# Designing a minibinder against a Paenibacillus GNAT family N-acetyltransferase

Target, a GNAT family N-acetyltransferase from Paenibacillus (possibly one domain of the protein): MIMIRPLTEADLEQHLQLCSALDQESEFMLLEPDERTTSVEQHRFINQPLMDAEHSTILVAEDEGRLVGHLVAQGSELARIRHSVYLVIGVLREYSNQGLGSQLFGALEHWRQANHITRLELTVMAHNEAALALYTKQGFDIEGVKRNSIRIRGQCMDEYYMARIFVE

Starting minibinder, 80 residues: MKYKLTDEELEEILDKFYELFLEAKKKGKKSTSLLVNFDDPDGYLLFDVNGGVFSVISKNVEITEEQKEMMREFAKKLKQ

Co-folded model of the target and the binder:
Amino acid sequence: MIMIRPLTEADLEQHLQLCSALDQESEFMLLEPDERTTSVEQHRFINQPLMDAEHSTILVAEDEGRLVGHLVAQGSELARIRHSVYLVIGVLREYSNQGLGSQLFGALEHWRQANHITRLELTVMAHNEAALALYTKQGFDIEGVKRNSIRIRGQCMDEYYMARIFVE
Amino acid sequence: MKYKLTDEELEEILDKFYELFLEAKKKGKKSTSLLVNFDDPDGYLLFDVNGGVFSVISKNVEITEEQKEMMREFAKKLKQ
């Protein structure tokens, strides 16, 4: 039984551990392995505003008490962009073949409707074929190329700007 | 064929959702939700409270009349 729900304050230490595990497992995360040195208190300070605001949320996937994936939706209170959120998604490799990404987007759909969000946006490394497939399936379109934005093992890689727009 | 929800599973889910509800209420948030995914066969339950309105959406899950009554009693608890 997999539960998808908002992150709570009790989750913060394990959520930091999840973020660190995602950094270790994938070259598609911004941070290199061990580059994340934040304390639990710093992690709380960074994430508390997102947890408290109506324009933002952090969704987690839980398997019997263990956090195994997340989706961060970062929005703004500013009127001209109140309708838009920037997304970060991560799922532990052990769970990558169970449709958890699609389930996180399913929970996001309910949240975005309730909070009047009509634009979802993200960036993704152009060679991350699995993520591109997921976002395309979720109805995202490529809006542009962010050239040479990431350096991995000495080689620059491109990112795509992607978005999904809802009519309401 | 539908996933057969046990009473024990429903009790666990309602207890978890109540914890989420109390956390949201403490923070002054207008809404919270819990999505529960089952397999063999695939199905889901979505528990939601928004603006004081409690709702449950199901897909491919068999819910007994007794279980519906459990949910109605739970809804009264949210209004206290």

The site had three parts. The target's N-terminal strand and the residues flanking it ran from M1 to E9, with E62 nearby. A helix end and loop spanned Q48 to S56, and another helix presented residues from Q103 to N115. The binder met this surface mainly through its first helix, the loop after it and its first strand, which paired backbone to backbone with target I2 and I4.

Nothing here was measured in the laboratory: all structures and effects on binding are computational predictions. Each mutant was made from the best design so far, called the incumbent, and was compared with it.

## The binder's first strand

With V36L, the modelled interface deteriorated sharply. Binder V36, in the first strand, had rested against target M1. Leucine adds only one carbon and moves the branch outward, yet the mutant could not be placed on the target with confidence. The position may need a compact shape, though there were no reliable new contacts to confirm this. The starting design remained the incumbent.

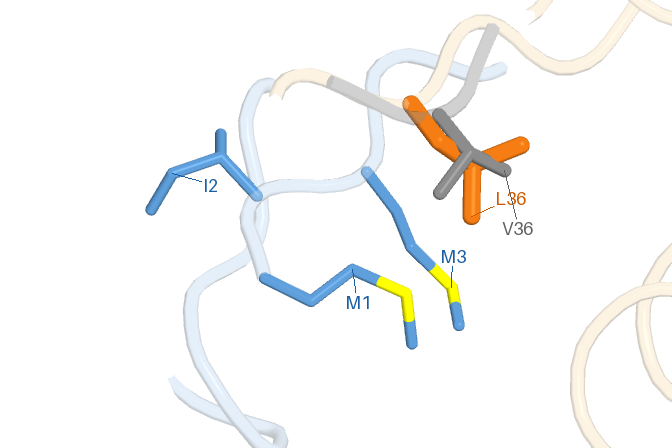
The V36L change beside target M1, I2 and M3, with the old side chain gray, the new one orange and target residues blue. Dashes in these pictures mark polar contacts in a single prediction; the text counts only contacts that most of the models share.

N37D made the modelled interface deteriorate and was set aside. Like the asparagine, the aspartate kept a backbone hydrogen bond to target I2, and both touched and hydrogen-bonded to target Q103. Farther away, binder E23 lost contact with target T8, and binder K30 lost its backbone bond to target E54. Since the local contacts survived, one possible explanation is the cost of placing a negative charge beside the nonpolar target residues I2 and I4.

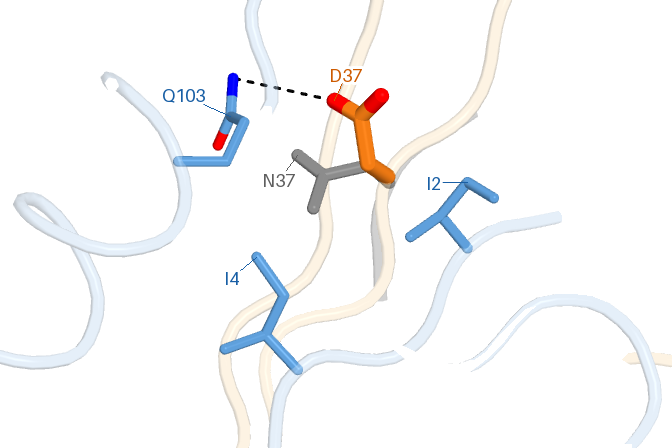
The N37D change with target I2, I4 and Q103.

The change S33L improved the modelled interface greatly. The small, polar serine in the first strand had only grazed target I4, R5 and P6, whereas leucine reached target W111. Binder K29 also gained contact with target D52, and binder N50 with target A114. Covering a tryptophan ring with a hydrocarbon side chain shields both from water, which probably accounted for much of the gain. This mutant became the incumbent.

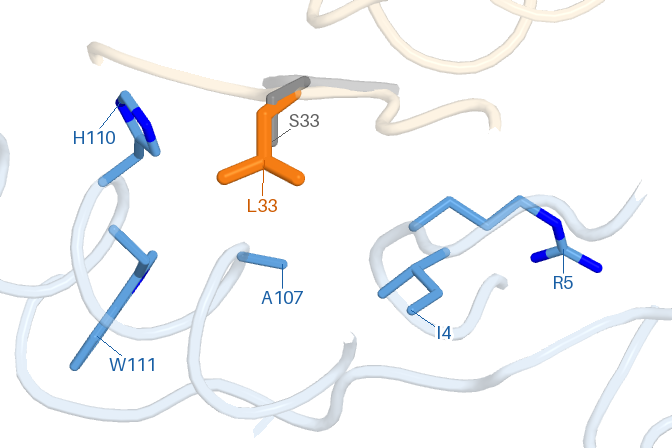
The S33L change among target I4, R5, A107, H110 and W111.

At the adjacent position, L34V caused a large deterioration of the modelled interface. Leucine had lain against both M3 and R5 of the target, but the shorter valine reached only M3. The salt bridge from binder K16 to target E62 disappeared, as did the contact of binder K29 with target E54. Valine generally suits strands, but reach seemed to matter more here, and L34 was retained.

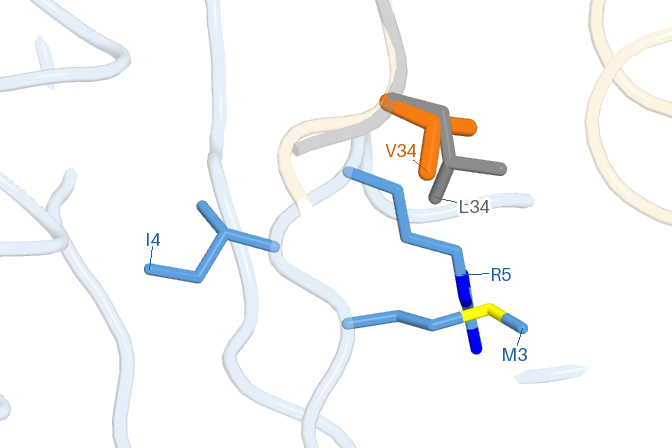
The L34V change next to target M3, I4 and R5.

## The first helix and its following loop

The modelled interface deteriorated markedly with L20F. Binder L20, in the first helix, had leaned on target R5, and phenylalanine touched T8 as well. However, binder E23 lost the hydrogen bond that it made in the incumbent to the backbone of target E9, and binder K29 left target E54. Binder K16 also moved away from the like charge of target R5. The bulky ring may have shifted the helix, costing more than its added contact was worth. The change was dropped.

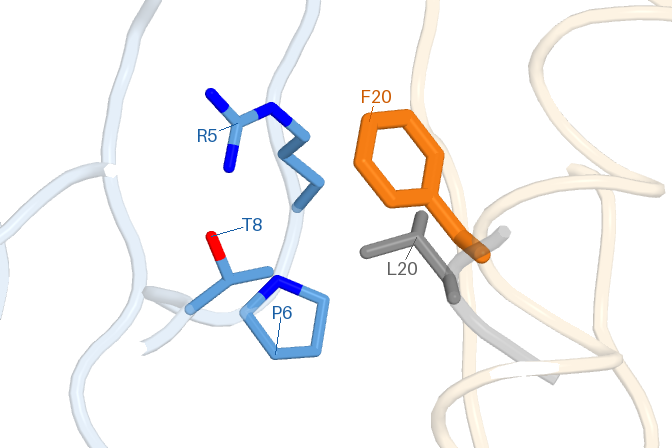
The L20F change with target R5, P6 and T8.

K29F and K30Y were made together, and the modelled interface deteriorated severely. In the incumbent's loop, K29 had hydrogen-bonded to the backbone of target M51 and A53 while lying against D52 and E54. The backbone of binder K30 had bonded to target E54. The mutant adopted a different pose, in which neither aromatic residue stayed in contact with the target. Phenylalanine cannot donate lysine's side-chain hydrogen bonds, but the pair did not show which change was responsible. Both lysines stayed.

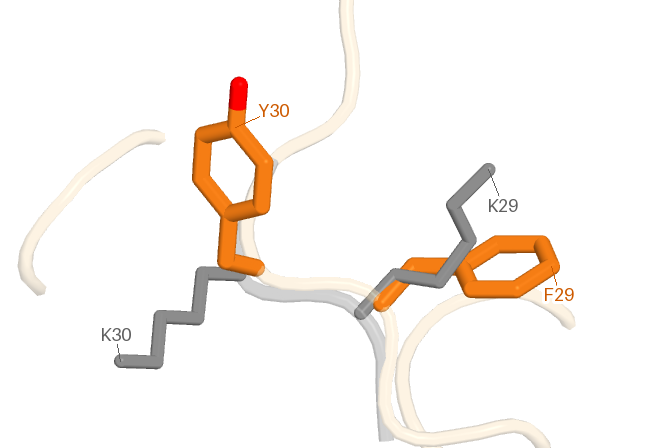
The K29F and K30Y changes, with the old binder laid onto the new pose and no target residue near enough to be drawn.

K27N brought a steep deterioration in the modelled interface and was discarded. From the first helix, lysine had formed salt bridges with target E9 and D52. The shorter, uncharged asparagine hardly reached either, and binder E23 lost its bond to the backbone of target E9. This acidic pair appeared to call for a long, positively charged partner.

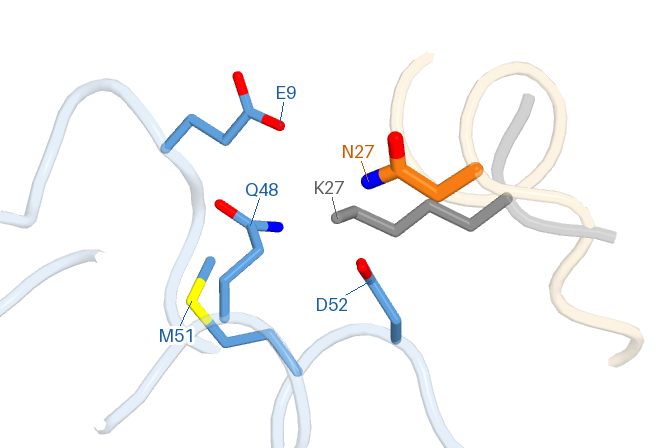
The K27N change near target E9, Q48, M51 and D52.

When K29I was tested, the modelled interface deteriorated greatly. Isoleucine still lay against target D52 and E54, but the hydrogen bonds to the backbone of M51 and A53 were gone. Elsewhere, binder N37 gained contact with target I2, and binder K16 lost contact with target M3. Lysine's amino group can donate to exposed backbone carbonyls, and filling the space with hydrocarbon was apparently no substitute. The incumbent stood.

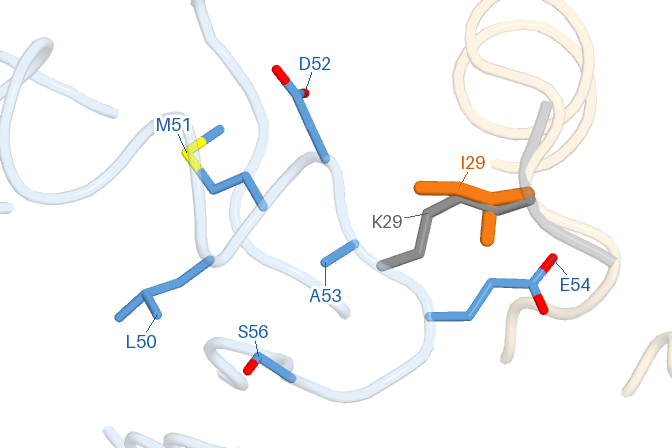
The K29I change beside target L50 through E54 and S56.

## The strands and the helix beside them

V36D led to a severe deterioration of the modelled interface. Valine's contact with target M1 was lost, the binder settled into another pose, and the aspartate found no lasting partner on the target. A carboxylate is a poor match for a methionine side chain. Taken with V36L, this suggested that position 36 needed to be both nonpolar and compact, and valine was kept.

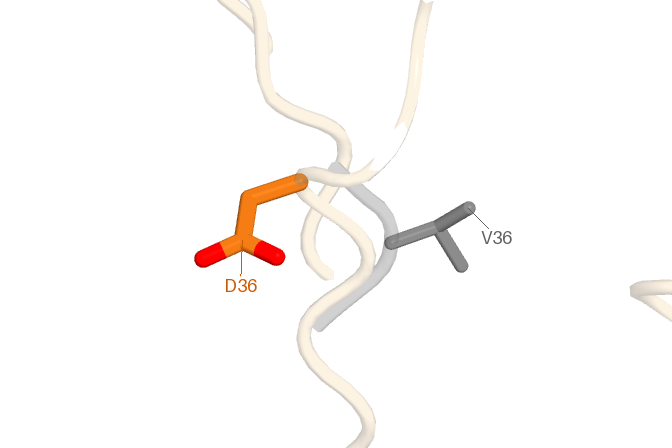
The V36D change, with the old binder superimposed on the new pose and no target residue within drawing range.

For the pair L20Q and D48P, the modelled interface deteriorated heavily. Glutamine only brushed target R5 and P6, where leucine had sat firmly against R5. Binder E23 lost its contacts with target T8 and E9, and binder K27 its salt bridge to target D52. Position 48, in the binder's second strand, had no persistent target contact before or after, but proline removes a backbone NH and can distort a strand. Either change could have loosened the helix from the target, and neither was kept.

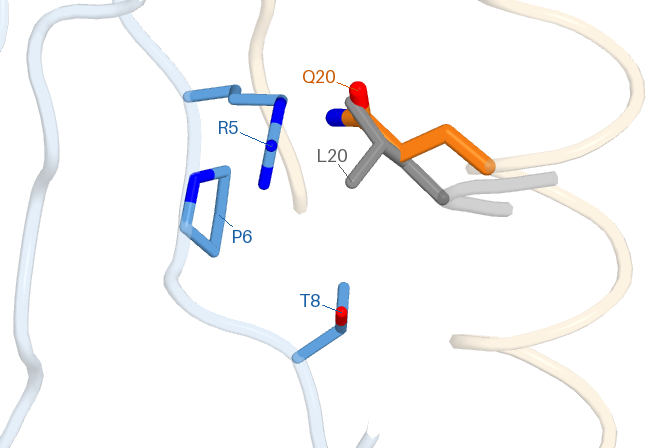
The L20Q change with target R5, P6 and T8.

Combining K16L with K27E made the modelled interface deteriorate drastically. Binder K16, in the first helix, had touched target M3 and formed a salt bridge with E62, despite lying near the positive R5. Binder K27 had bridged target E9 and D52. No trustworthy pose emerged for the mutant. Losing these bridges and offering glutamate to an acidic patch were plausible causes, although the two changes could not be separated. Both were rejected.

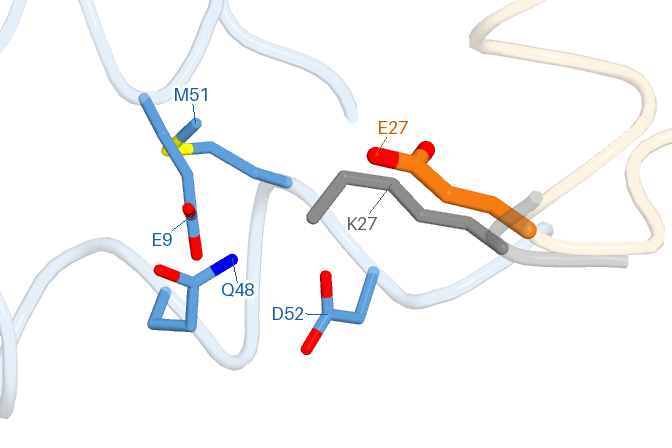
The K27E change with target E9, Q48, M51 and D52.

L46F left the modelled interface essentially unchanged. In the binder's second strand, leucine and phenylalanine each rested against target H110. Binder L33 picked up a contact with target P6, while binder N50 gave up its contact with target A114. The histidine seemed to accept an aliphatic or an aromatic neighbor, and the incumbent kept its leucine.

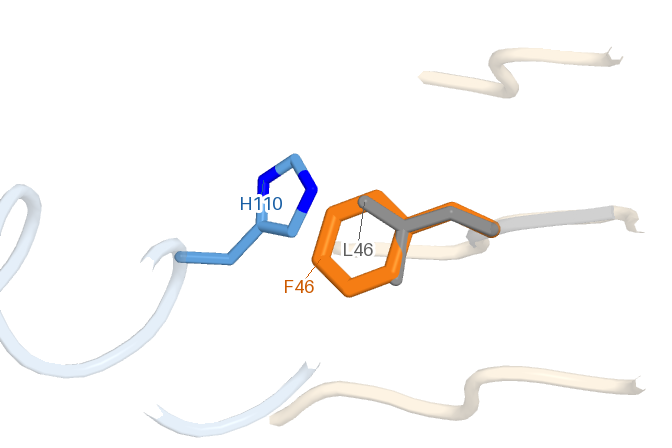
The L46F change against target H110.

## Around the target's acidic residues

With L20V and K27R together, the modelled interface improved. Valine kept leucine's contact with target R5 and added P6. Arginine preserved the salt bridges to target E9 and D52 and also lay against M51. Binder K29 gained contact with target A53 and a hydrogen bond to the backbone of S56, although it left E54, and binder N50 left target A114. A smaller residue at 20 may have let the helix settle, and arginine's broad, flat end group may have fitted the acidic patch more fully. Neither could take sole credit, and both passed into the new incumbent.

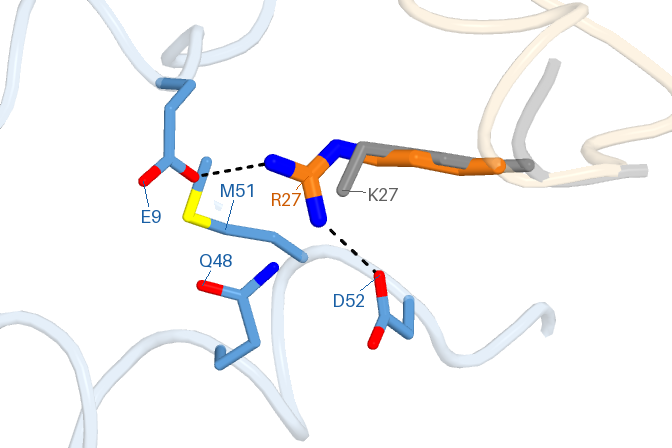
The K27R change among target E9, Q48, M51 and D52.

The modelled interface deteriorated substantially with K16S and K29R. Serine still touched target M3 but lost the contact with R5 and the salt bridge to E62. Arginine kept the hydrogen bonds to the backbone of target M51, A53 and S56, while trading contact with A53 for E54. The missing salt bridge was the more visible defect, but a cost from the larger residue at 29 could not be excluded. The incumbent was unchanged.

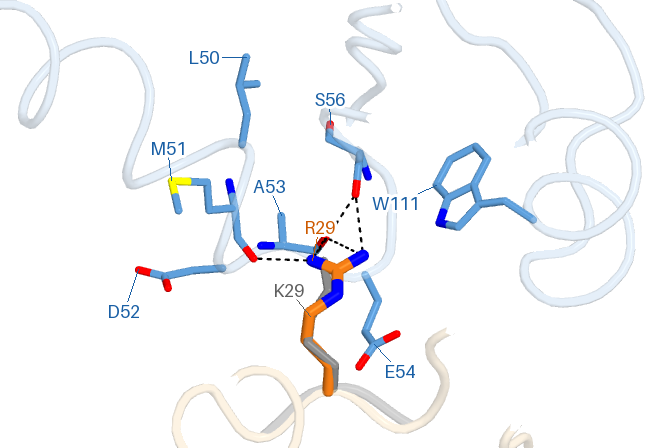
The K29R change with target L50 through E54, S56 and W111.

R27Q paired with L46F produced a large deterioration in the modelled interface and was not carried forward. Glutamine gave up arginine's salt bridges and only skimmed target L7, T8, E9, M51 and D52. Phenylalanine maintained the contact with target H110. Binder E23 lost its bond to the backbone of target E9 and moved away from that residue's like charge, and binder K29 left target A53. Because L46F had been neutral in an earlier incumbent, suspicion fell on R27Q.

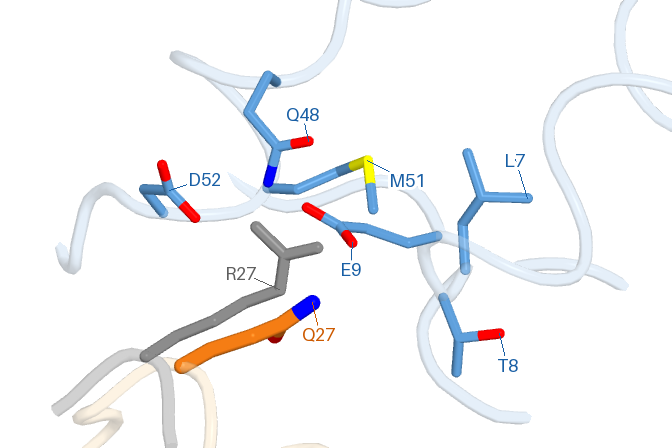
The R27Q change near target L7, T8, E9, Q48, M51 and D52.

R27Q alone caused the modelled interface to deteriorate sharply. The salt bridges again vanished, leaving faint contact with target M51 and D52. Binder E23 lost its bond to target E9, and binder K16 its contact with target R5. New contacts from binder L33 to target A107 and from binder N50 to target A114 did not compensate. Glutamine is longer than asparagine, yet both fared badly, which pointed to positive charge as the missing property. R27 stayed.

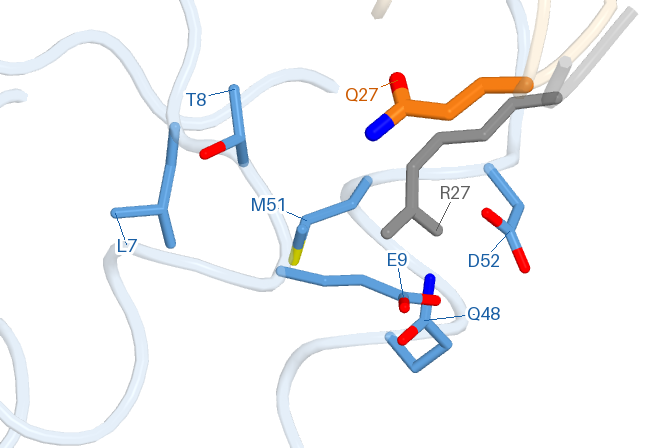
The R27Q change on its own, with target L7, T8, E9, Q48, M51 and D52.

## The first strand with the loop and helix

Under K30Y and V36L, the modelled interface deteriorated greatly. Tyrosine kept the backbone hydrogen bond to target E54 but lost lysine's close contact with that residue. Leucine touched target M1 and M3, just as valine did in the incumbent. These small differences did not explain so large an effect, although V36L had already been damaging by itself in the starting design. Neither change was adopted.

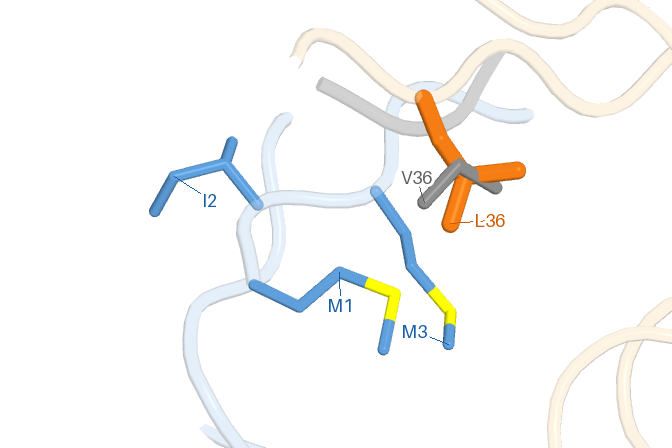
The V36L change beside target M1, I2 and M3.

E23D and N37I together improved the modelled interface. In the helix, aspartate kept the contact with target T8 and the bond to the backbone of E9, while the close approach of like charges with E9 disappeared. In the strand, isoleucine gave up the hydrogen bond to target Q103 but still touched it, kept the backbone pairing with I2, and nestled against both I2 and I4. Less repulsion and better nonpolar contact could each have contributed, and their shares were not resolved. This mutant became the incumbent.

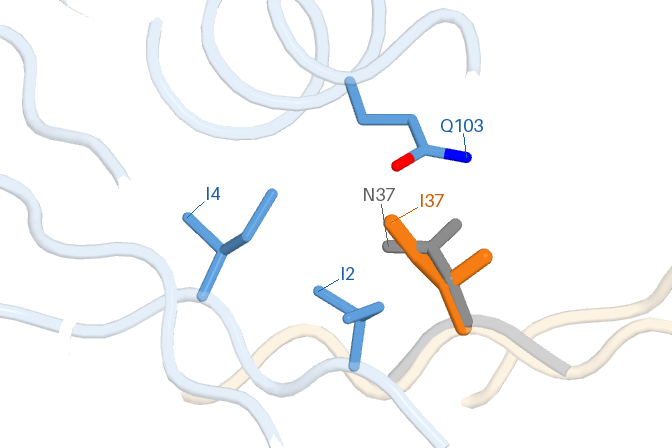
The N37I change with target I2, I4 and Q103.

## What this target wants from a binder

The best design overall carried L20V, E23D, K27R, S33L and N37I. Its modelled interface was greatly improved over that of the starting design and was predicted with confidence.

Final minibinder: MKYKLTDEELEEILDKFYEVFLDAKKRGKKSTLLLVIFDDPDGYLLFDVNGGVFSVISKNVEITEEQKEMMREFAKKLKQ

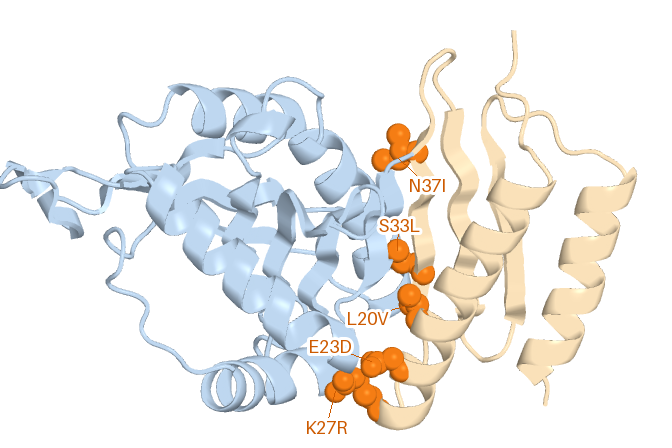
The whole final complex, with the target pale blue, the binder pale orange and side chains that differ from the start shown as orange spheres.

The predictions favored a nonpolar binder strand whose backbone paired with target I2 and I4 through positions 37 and 35. Leucine at 33, against target W111, gave the only large gain traced to a single change. Position 34 preferred leucine's reach to target M3 and R5, and position 36 preferred a compact valine against M1. Isoleucine at 37 belonged to an improving pair. In the second strand, position 46 accepted leucine or phenylalanine against target H110.

Along the binder's helix and loop, the predictions favored lysine or arginine at 27, between target E9 and D52, and a hydrogen-bond donor at 29 for the backbone of the target's loop, with lysine the best supported. They also favored a modest aliphatic residue at 20, beside target R5. Lysines at 16 and 30 and aspartate at 23 were part of the best arrangement, although those positions were only ever changed alongside others.

The choices to avoid, on these predictions, were a loss of positive charge at binder position 27, a nonpolar residue at 29, an aromatic ring at 20, a shorter side chain at 34, leucine at 36, and aspartate at 36 or 37.